The target is a phage protein of the HK97 gp10 family.

Target sequence: MSVNGFDEVEKALQEVSELDTRQAVGEAIQFVRSAAVENCHADTGELRQSIFAETAEEENTVTGICWTDKAYAPYIEFGTGPKGQEKHAGISPEVTPVYTQQPWWIHESQIDRRVAEKYRWPYIDTPDGRFYRCSGNPAYPFLYPAMKDNEEQILKMLGGSLASDLEDI

Starting minibinder: NKEIKKILKEALNKAIERLLKENGFKTSSGDDIDKILKKMKKKNVFSISFALSHRELAELLREEVDKAIAKQQ

Co-folded model of the target and the binder:
């Protein structure tokens, strides 16, 4: 590397603050949103429509955020009850859910019989009517895998966008 | 000139990779995410995020450039 090459590198390093990180992060988090939408179960159209991507800037940092405001979303992601405890592969290692260990009982008047039959819920018949036994649901991760499974693509998108900006400088 | 740009592009990609590995991904509310969500007036959201700091990126980029120059000697 020549002395003039060191000067060119130093100038480029000083211009890093001019890179359009907001645009690069925005493109990457929109990709994450699309992946999260694709990860959702086919029957969850309402959830898919509630997944958004945004960027936020604070001082010297740009943050990409993919989010949903559906209250039931964490129960889908992590699972519930004994079934969630039994099957929760693929959830974030940063989260340690606490699952209800025992099934619970739902009187037949509280549920659509077709739902109980579709999912083959066990039941008992009593003088007060039929009670269905509910064991929760296994995890169905959609949000964490959208980022975890696409780390290489996110890196490629960020690198490509910022490298293009670097050539313009 | 073209050799210098090649070095810078390779170093940039390595710097971004290191930055993402060091900071990781955040599921649910984190420290700085809570501030952002509060400004958006959103509560009880389920989220995942990542962040890029210009200062960290510049520091890592300089390190990767220095490594590339040292290997040519």
């Amino acid at each position: 590397m020549s002395v003039n090459g060191f000067d060119e590198v130093e100038k480029a390093l000083q211009e890093v603050s001019e890179l359009d990180t907001r645009q690069a992060v925005g493109e990457a988090i929109q990709f994450v949103r699309s992946a999260a939408v694709e990860n959702c179960h086919a029957d969850t159209g309402e959830l898919r429509q509630s997944i958004f991507a945004e960027t936020a800037e604070e001082e010297n940092t740009v943050t990409g955020i993919c989010w949903t405001d559906k209250a039931y979303a964490p129960y889908i992601e992590f699972g519930t009850g004994p079934k969630g405890q039994e099957k929760h592969a693929g959830i974030s290692p940063e989260v340690t859910p606490v699952y209800t260990q025992q099934p619970w009982w739902i009187h037949e008047s509280q549920i659509d019989r077709r739902v109980a039959e579709k999912y083959r819920w066990p039941y008992i018949d009593t003088p007060d009517g039929r009670f269905y036994r509910c064991s929760g649901n296994p995890a169905y991760p959609f949000l964490y895998p959208a980022m975890k499974d696409n780390e290489e693509q996110i890196l490629k998108m960020l690198g490509g966008s910022l490298a293009s900006d670097l050539e313009d400088i | 000139n073209k050799e210098i740009k090649k070095i810078l592009k390779e170093a940039l990609n390595k710097a971004i990779e290191r930055l993402l590995k060091e900071n990781g991904f955040k599921t649910s509310s984190g420290d700085d995410i809570d501030k952002i969500l509060k400004k958006m007036k959103k509560k009880n959201v389920f989220s995942i995020s990542f962040a890029l700091s210009h200062r960290e990126l510049a520091e890592l980029l300089r390190e990767e450039v220095d490594k590339a120059i040292a290997k040519q000697q």

All structures and outcomes described here were computed, and none has been confirmed by experiment.

## Mutant 1

The binder received K5A, K26R, F46Y and S49A. Its two lysines only grazed the target, F46 sat among target P74, F78, F142 and L143, and S49 touched target I65. Predicted binding was essentially unchanged, so the starting design stayed. Y46 and A49 kept the same neighbours, suggesting that both sites tolerated gaining or losing a hydroxyl.

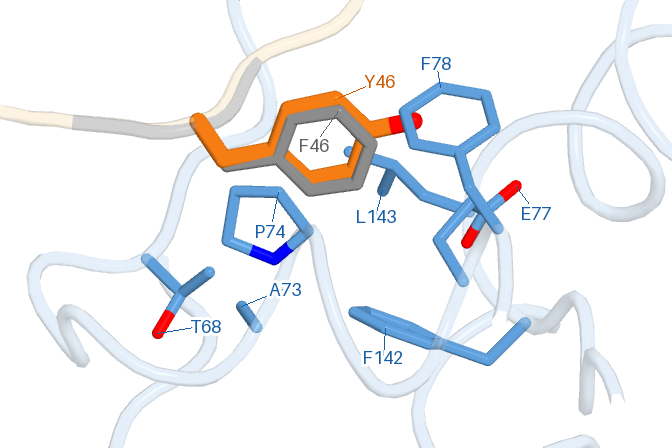
F46Y near target P74, F78 and F142, with the old side chain gray, the new one orange and target residues blue. The close-ups each come from a single predicted structure, whose polar contacts are dashed; the text follows the consensus of the predictions, so the two can differ.

## Mutant 2

I36F changed a residue lying against target A56, T63 and I65, and R62A replaced an arginine paired with target E10. Predicted binding held level, and neither was kept. F36 still reached target A56 and I65. The salt bridge vanished, so it was probably dispensable here.

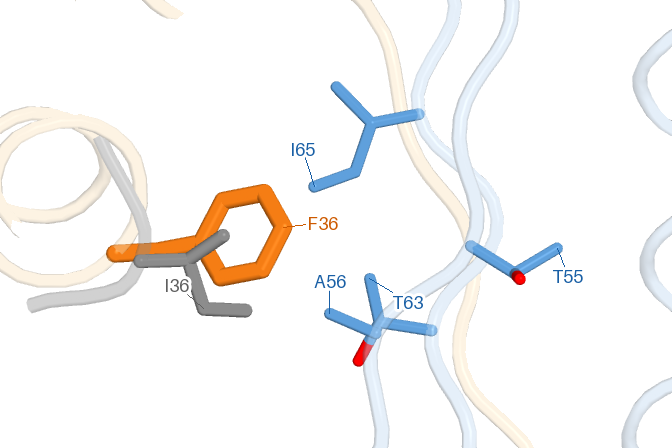
I36F beside target A56, T63 and I65.

## Mutant 3

S29F altered a loop residue with no stable partner, and I48V shortened a strand residue touching target L143, Y144 and M147. Predicted binding was stronger, making this the best design so far. V48 lost target Y144 and F29 found no lasting contact, so their own contacts do not explain the gain.

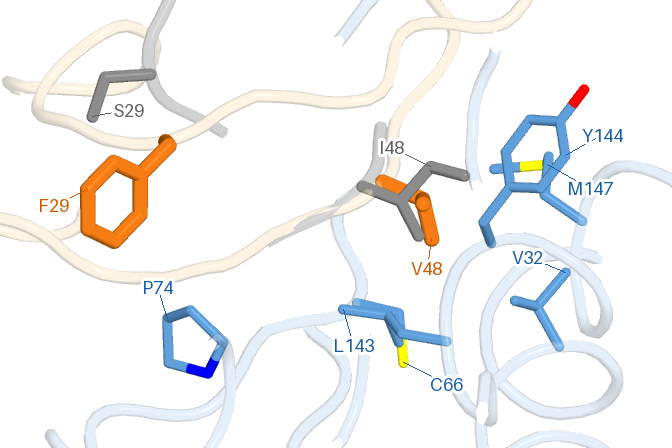
I48V and S29F with target L143, Y144 and M147.

## Mutant 4

F46Y revisited the site around target F78, while V48I restored isoleucine beside target L143 and M147. There was no clear shift in predicted binding, and both were dropped. Y46 hydrogen-bonded to target E77, and I48 regained target Y144. Since reverting position 48 seemed harmless, F29 may have supplied the earlier gain.

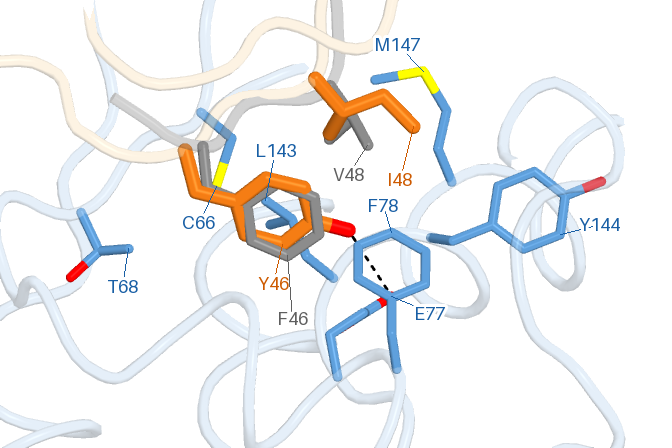
F46Y and V48I near target E77, F78 and Y144.

## Mutant 5

This mutant combined S47I, F50V and H54S. S47 had touched target I65 and W67, F50 had filled a hydrophobic pocket including target V25, A28 and L158, and H54 had hydrogen-bonded to target T21. Predicted binding weakened. I47 kept its partners, but S54 lost target T21 and V50 retained only its backbone bond to target G64. Valine may have been too small for the pocket.

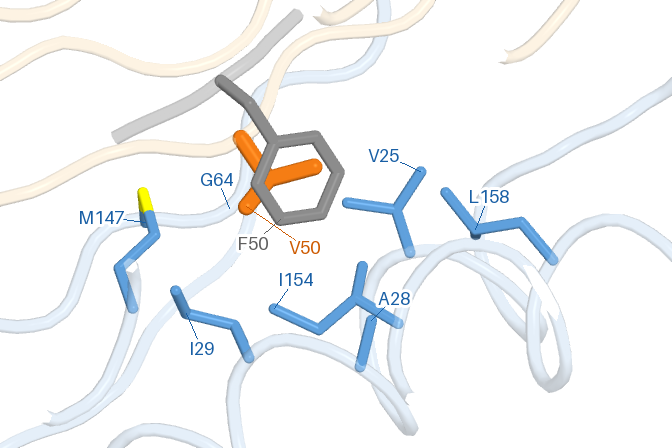
F50V among target V25, A28, I154 and L158.

## Mutant 6

L12F, F25R and V48N replaced hydrophobic residues: L12 lay on target L162 and A163, F25 on target M147, E151 and I154, and V48 on target L143 and M147. Predicted binding was much weaker. F12 widened its contacts, but R25 disengaged. N48 hydrogen-bonded to the backbone of target L143, perhaps too little compensation for placing an amide among nonpolar side chains.

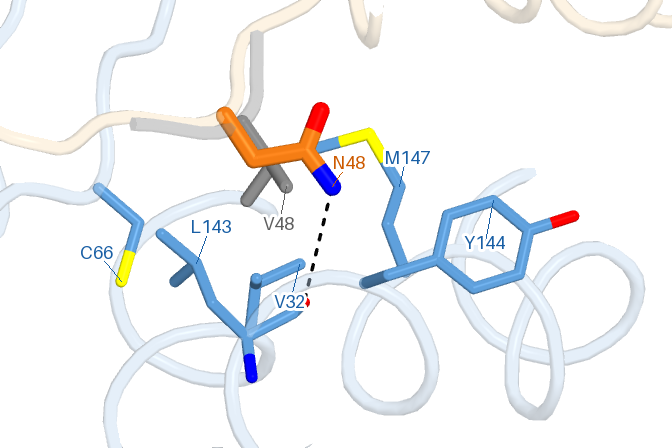
V48N beside target C66, L143 and M147.

## Mutant 7

I4K and I33M changed residues resting on target G5 and E8, and on target I65, respectively. With predicted binding about the same, neither was adopted. K4 bonded to the backbone of target G5, and M33 moved to target P74, Y75 and F78, possibly trading contacts of similar worth.

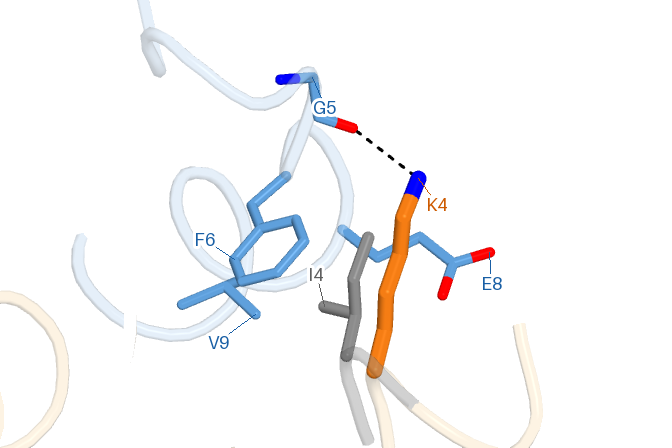
I4K near target G5, F6 and E8.

## Mutant 8

The mutations were L12R, I33L and L52F. L12 had contacted target L162 and A163, I33 target I65, and L52 target V25 and L158. The result was far weaker predicted binding. R12 left target L162 and paired with target E167, L33 made little contact, and F52 added target T21 and L162. A charge on a hydrophobic face or crowding by the ring could be responsible.

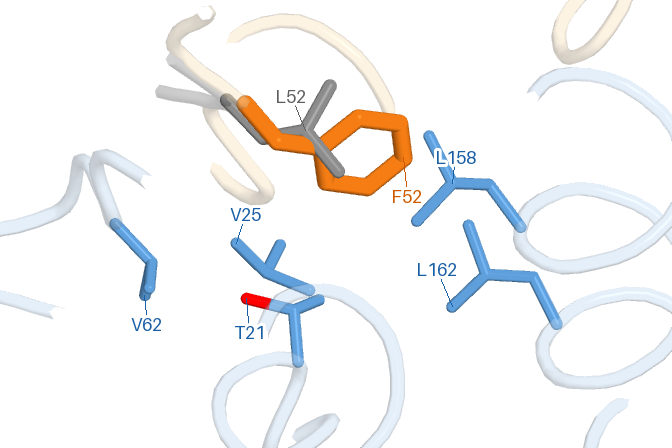
L52F among target T21, V25, L158 and L162.

## Mutant 9

I36Q and A51E put polar groups where the binder touched target A56 and T63, respectively. Predicted binding hardly moved, and the pair was set aside. Q36 hydrogen-bonded to target E58, and E51 to target T63. Such bonds may merely have replaced bonds to water.

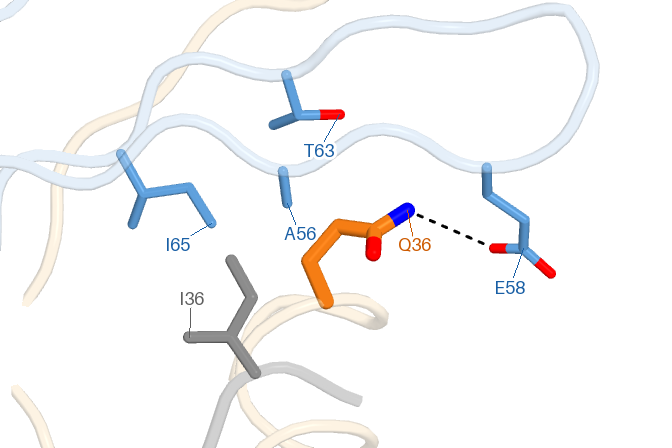
I36Q near target A56, E58 and I65, with the old binder laid onto the new pose.

## Mutant 10

I4L, H54K and L61V came next. I4 had touched target G5 and E8, H54 target S17, T21 and N60, and L61 target L13. Predicted binding strengthened, and all three entered the best design so far. L4 settled against target E8, V9 and A12, K54 formed a salt bridge with target E57, and V61 shifted to target V16. Better helix packing and the charge pair are both plausible contributors.

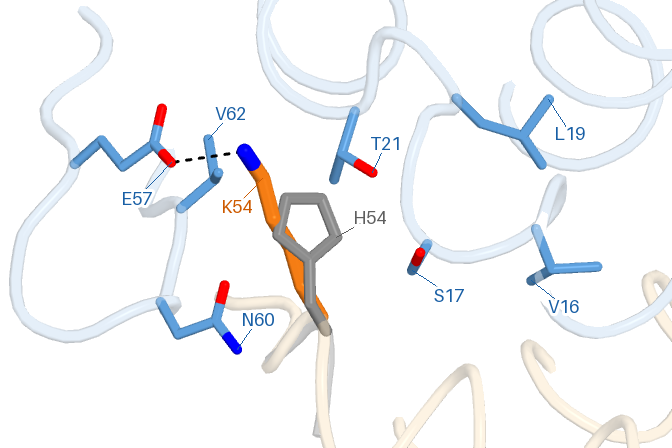
H54K with target T21, E57 and N60.

## Mutant 11

M40F and V45A accompanied the reversions V48I and V61L. M40 had met target E54 and I65, V45 target W67 and D69, V48 target L143 and M147, and V61 target V16. This mutant was predicted to bind more weakly. I48 added target Y144 and L61 returned to target L13, but F40 lost target I65 and A45 lost both partners. Those packing losses may have dominated.

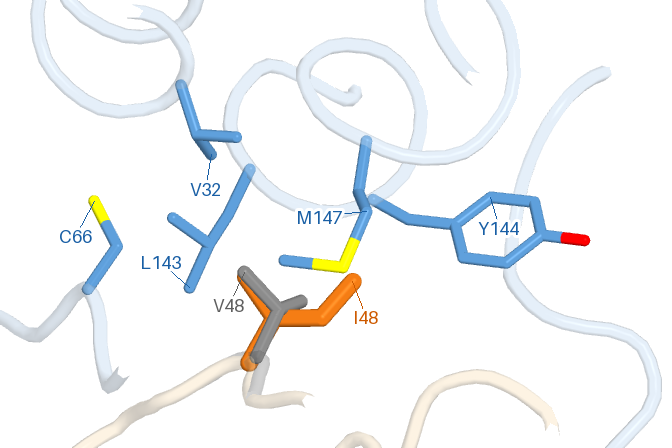
V48I beside target L143, Y144 and M147.

## Mutant 12

M40F, V48I and V61L were repeated from the same starting contacts, now with K54S at the lysine paired with target E57. Again predicted binding was weaker. F40 moved to target W67, and S54 exchanged the salt bridge for bonds to the target backbone. The shared mutations are suspects, though the lost charge pair could also have mattered.

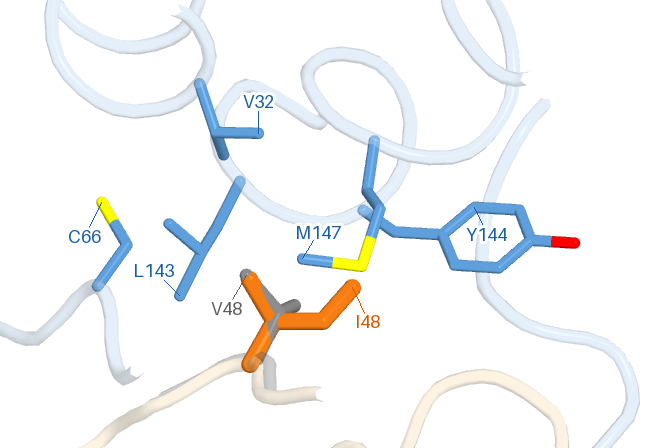
V48I with target V32, C66 and Y144.

## Mutant 13

This mutant carried L8F, K9Q, F25I and K39R. L8 had touched target A12 and L166, K9 had paired with target E167, F25 had covered target M147, E151 and I154, and K39 had met target E58. Weaker predicted binding followed. F8 gained target L13 and V16, but Q9 lost the salt bridge, I25 lost target E151 and I154, and R39 detached. Any of these losses could have contributed.

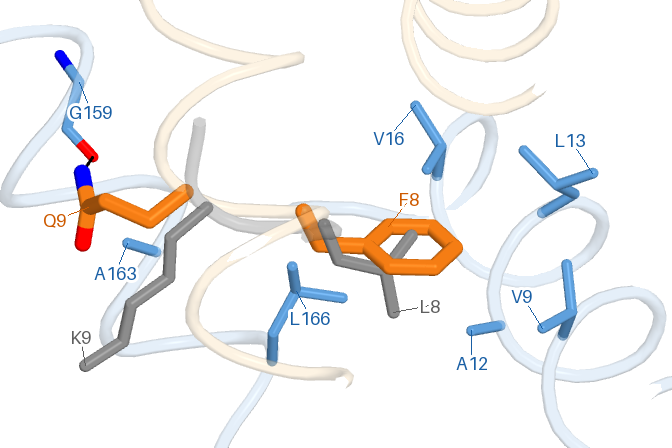
L8F and K9Q near target A12, L13, A163 and L166.

## Mutant 14

L20R, K26F, S49A and F50I were made together. L20 had rested on target L155, K26 had brushed target M147, S49 had touched target I65, and F50 had occupied the pocket around target A28. Predicted binding grew stronger, and this became the best design so far.

F26 spread across target M147, E151, I154 and L155, partly taking over from binder F25, while R20 paired with target E152. A49 made only light contact. Unlike the earlier valine, I50 still reached target A28, I29 and I154. The new ring and salt bridge probably helped, though neither was tested alone.

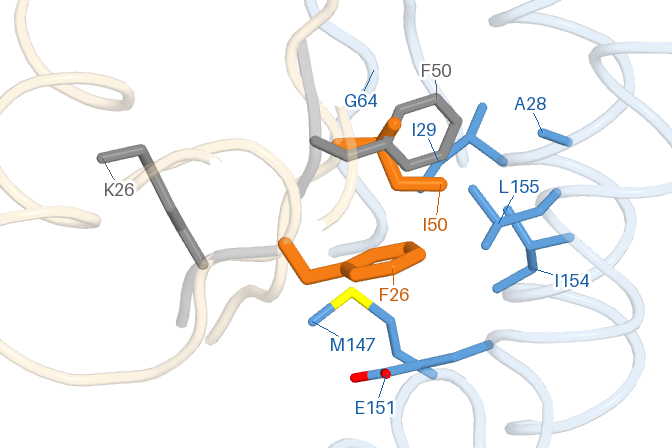
F50I and K26F among target A28, I29, M147 and I154.

## Mutant 15

F26R, M40I and F46M replaced the ring on target M147 and I154, the methionine on target A56, T63 and I65, and the ring beside target F78. Predicted binding became much weaker. R26 lost nearly all contact, and I40 touched only target E54. M46 kept its neighbours, which points toward the other two mutations, although a flexible chain may fill that site less well.

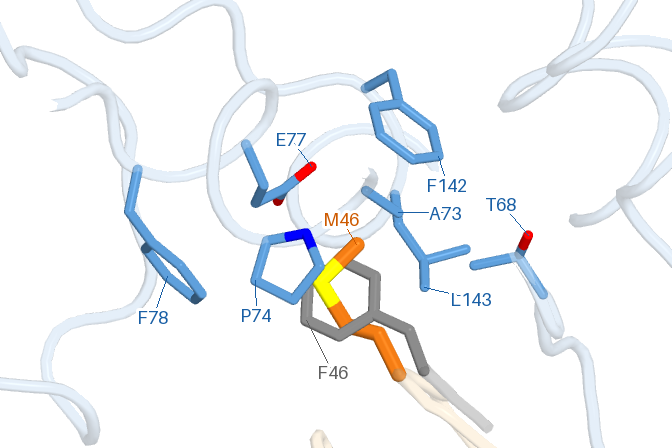
F46M among target P74, F78, F142 and L143.

## Mutant 16

Here the mutations were L4I, R20L, M40F and V45A. L4 had contacted target E8, V9 and A12, R20 target E152 and L155, M40 target A56, T63 and I65, and V45 target W67 and D69. Binding was predicted to be weaker. I4 lost target A12, L20 lost the salt bridge, F40 touched only target E54, and A45 barely reached the target. Several losses may have added up.

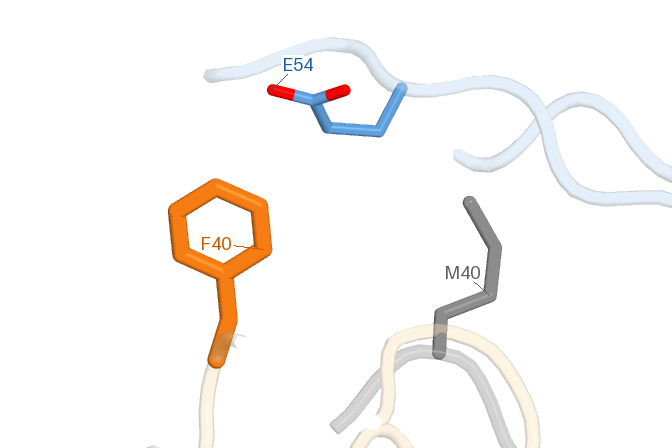
M40F beside target E54, with the old binder laid onto the new pose.

## Mutant 17

N1Q, F26N, F29R and R62K were combined. N1 had grazed target E8, F26 had covered the patch around target I154, and R62 had paired with target E10. F29 by now nestled among target E77, F78, S92, V95, L143 and Y144. Predicted binding was far weaker. Q1 and R29 had no steady partners, N26 kept only target M147, and K62 lost the salt bridge. Removing both loop rings was the likeliest cause.

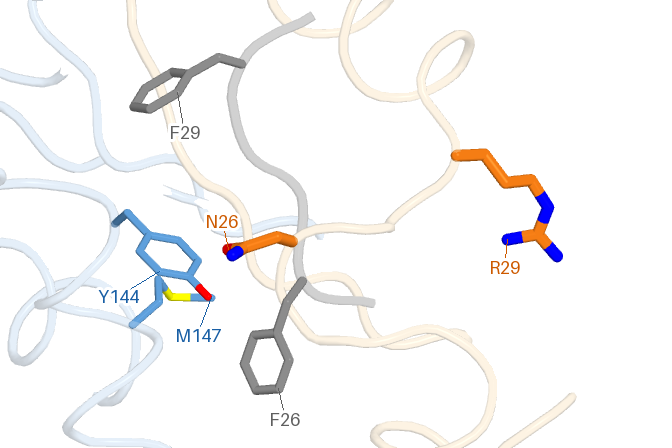
F29R and F26N near target Y144 and M147, with the old binder laid onto the new pose.

## Mutant 18

K9R changed the lysine paired with target E167, and F29E replaced the ring beside target F78 and Y144. Predicted binding came out weaker. R9 preserved the salt bridge, whereas E29 touched only target V95, so losing the aromatic packing probably explains the result.

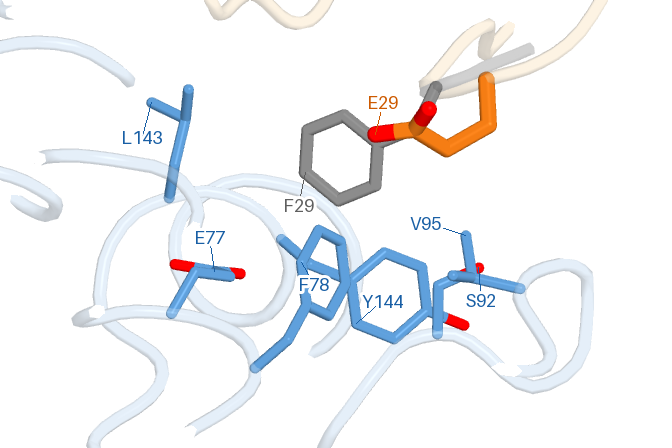
F29E among target F78, V95, L143 and Y144.

## What the predictions favor

The best design overall was mutant 14, with far stronger predicted binding than the start. It carried I4L, L20R, K26F, S29F, I48V, S49A, F50I, H54K and L61V.

Final sequence: NKELKKILKEALNKAIERLRKENGFFTSFGDDIDKILKKMKKKNVFSVAIALSKRELAELVREEVDKAIAKQQ

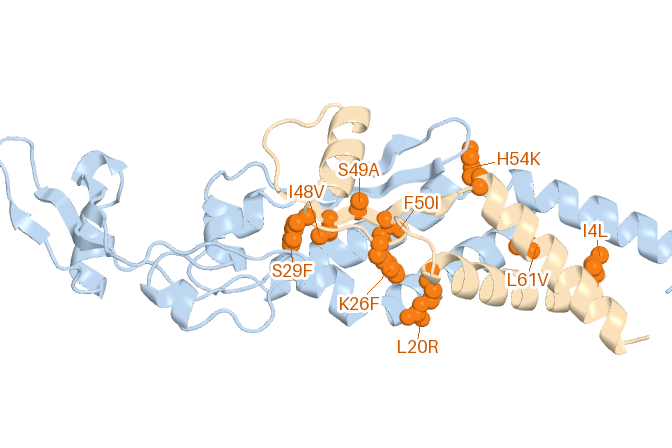
The final complex, with the target pale blue, the binder pale orange and side chains that differ from the start as orange spheres.

The predictions favor a binder strand whose positions 46, 48, 50 and 52 make backbone bonds to target T68, C66, G64 and V62. Its side chains are best kept hydrophobic: phenylalanine or tyrosine at 46, valine or isoleucine at 48, isoleucine or phenylalanine at 50, and leucine at 52.

They also favor aromatic loop residues at binder 26 and 29, covering the patches around target I154 and Y144, along with leucines at binder 4, 8 and 12 and methionine at 40. Positive side chains at binder 9, 20 and 54 suit target E167, E152 and E57.

Changes to avoid in the binder include polar replacements at 12 and 48 or for the loop rings, valine at 50, phenylalanine at 40, alanine at 45 and serine at 54. Each accompanied weaker predicted binding, though always alongside other mutations, so its individual cost remains an inference.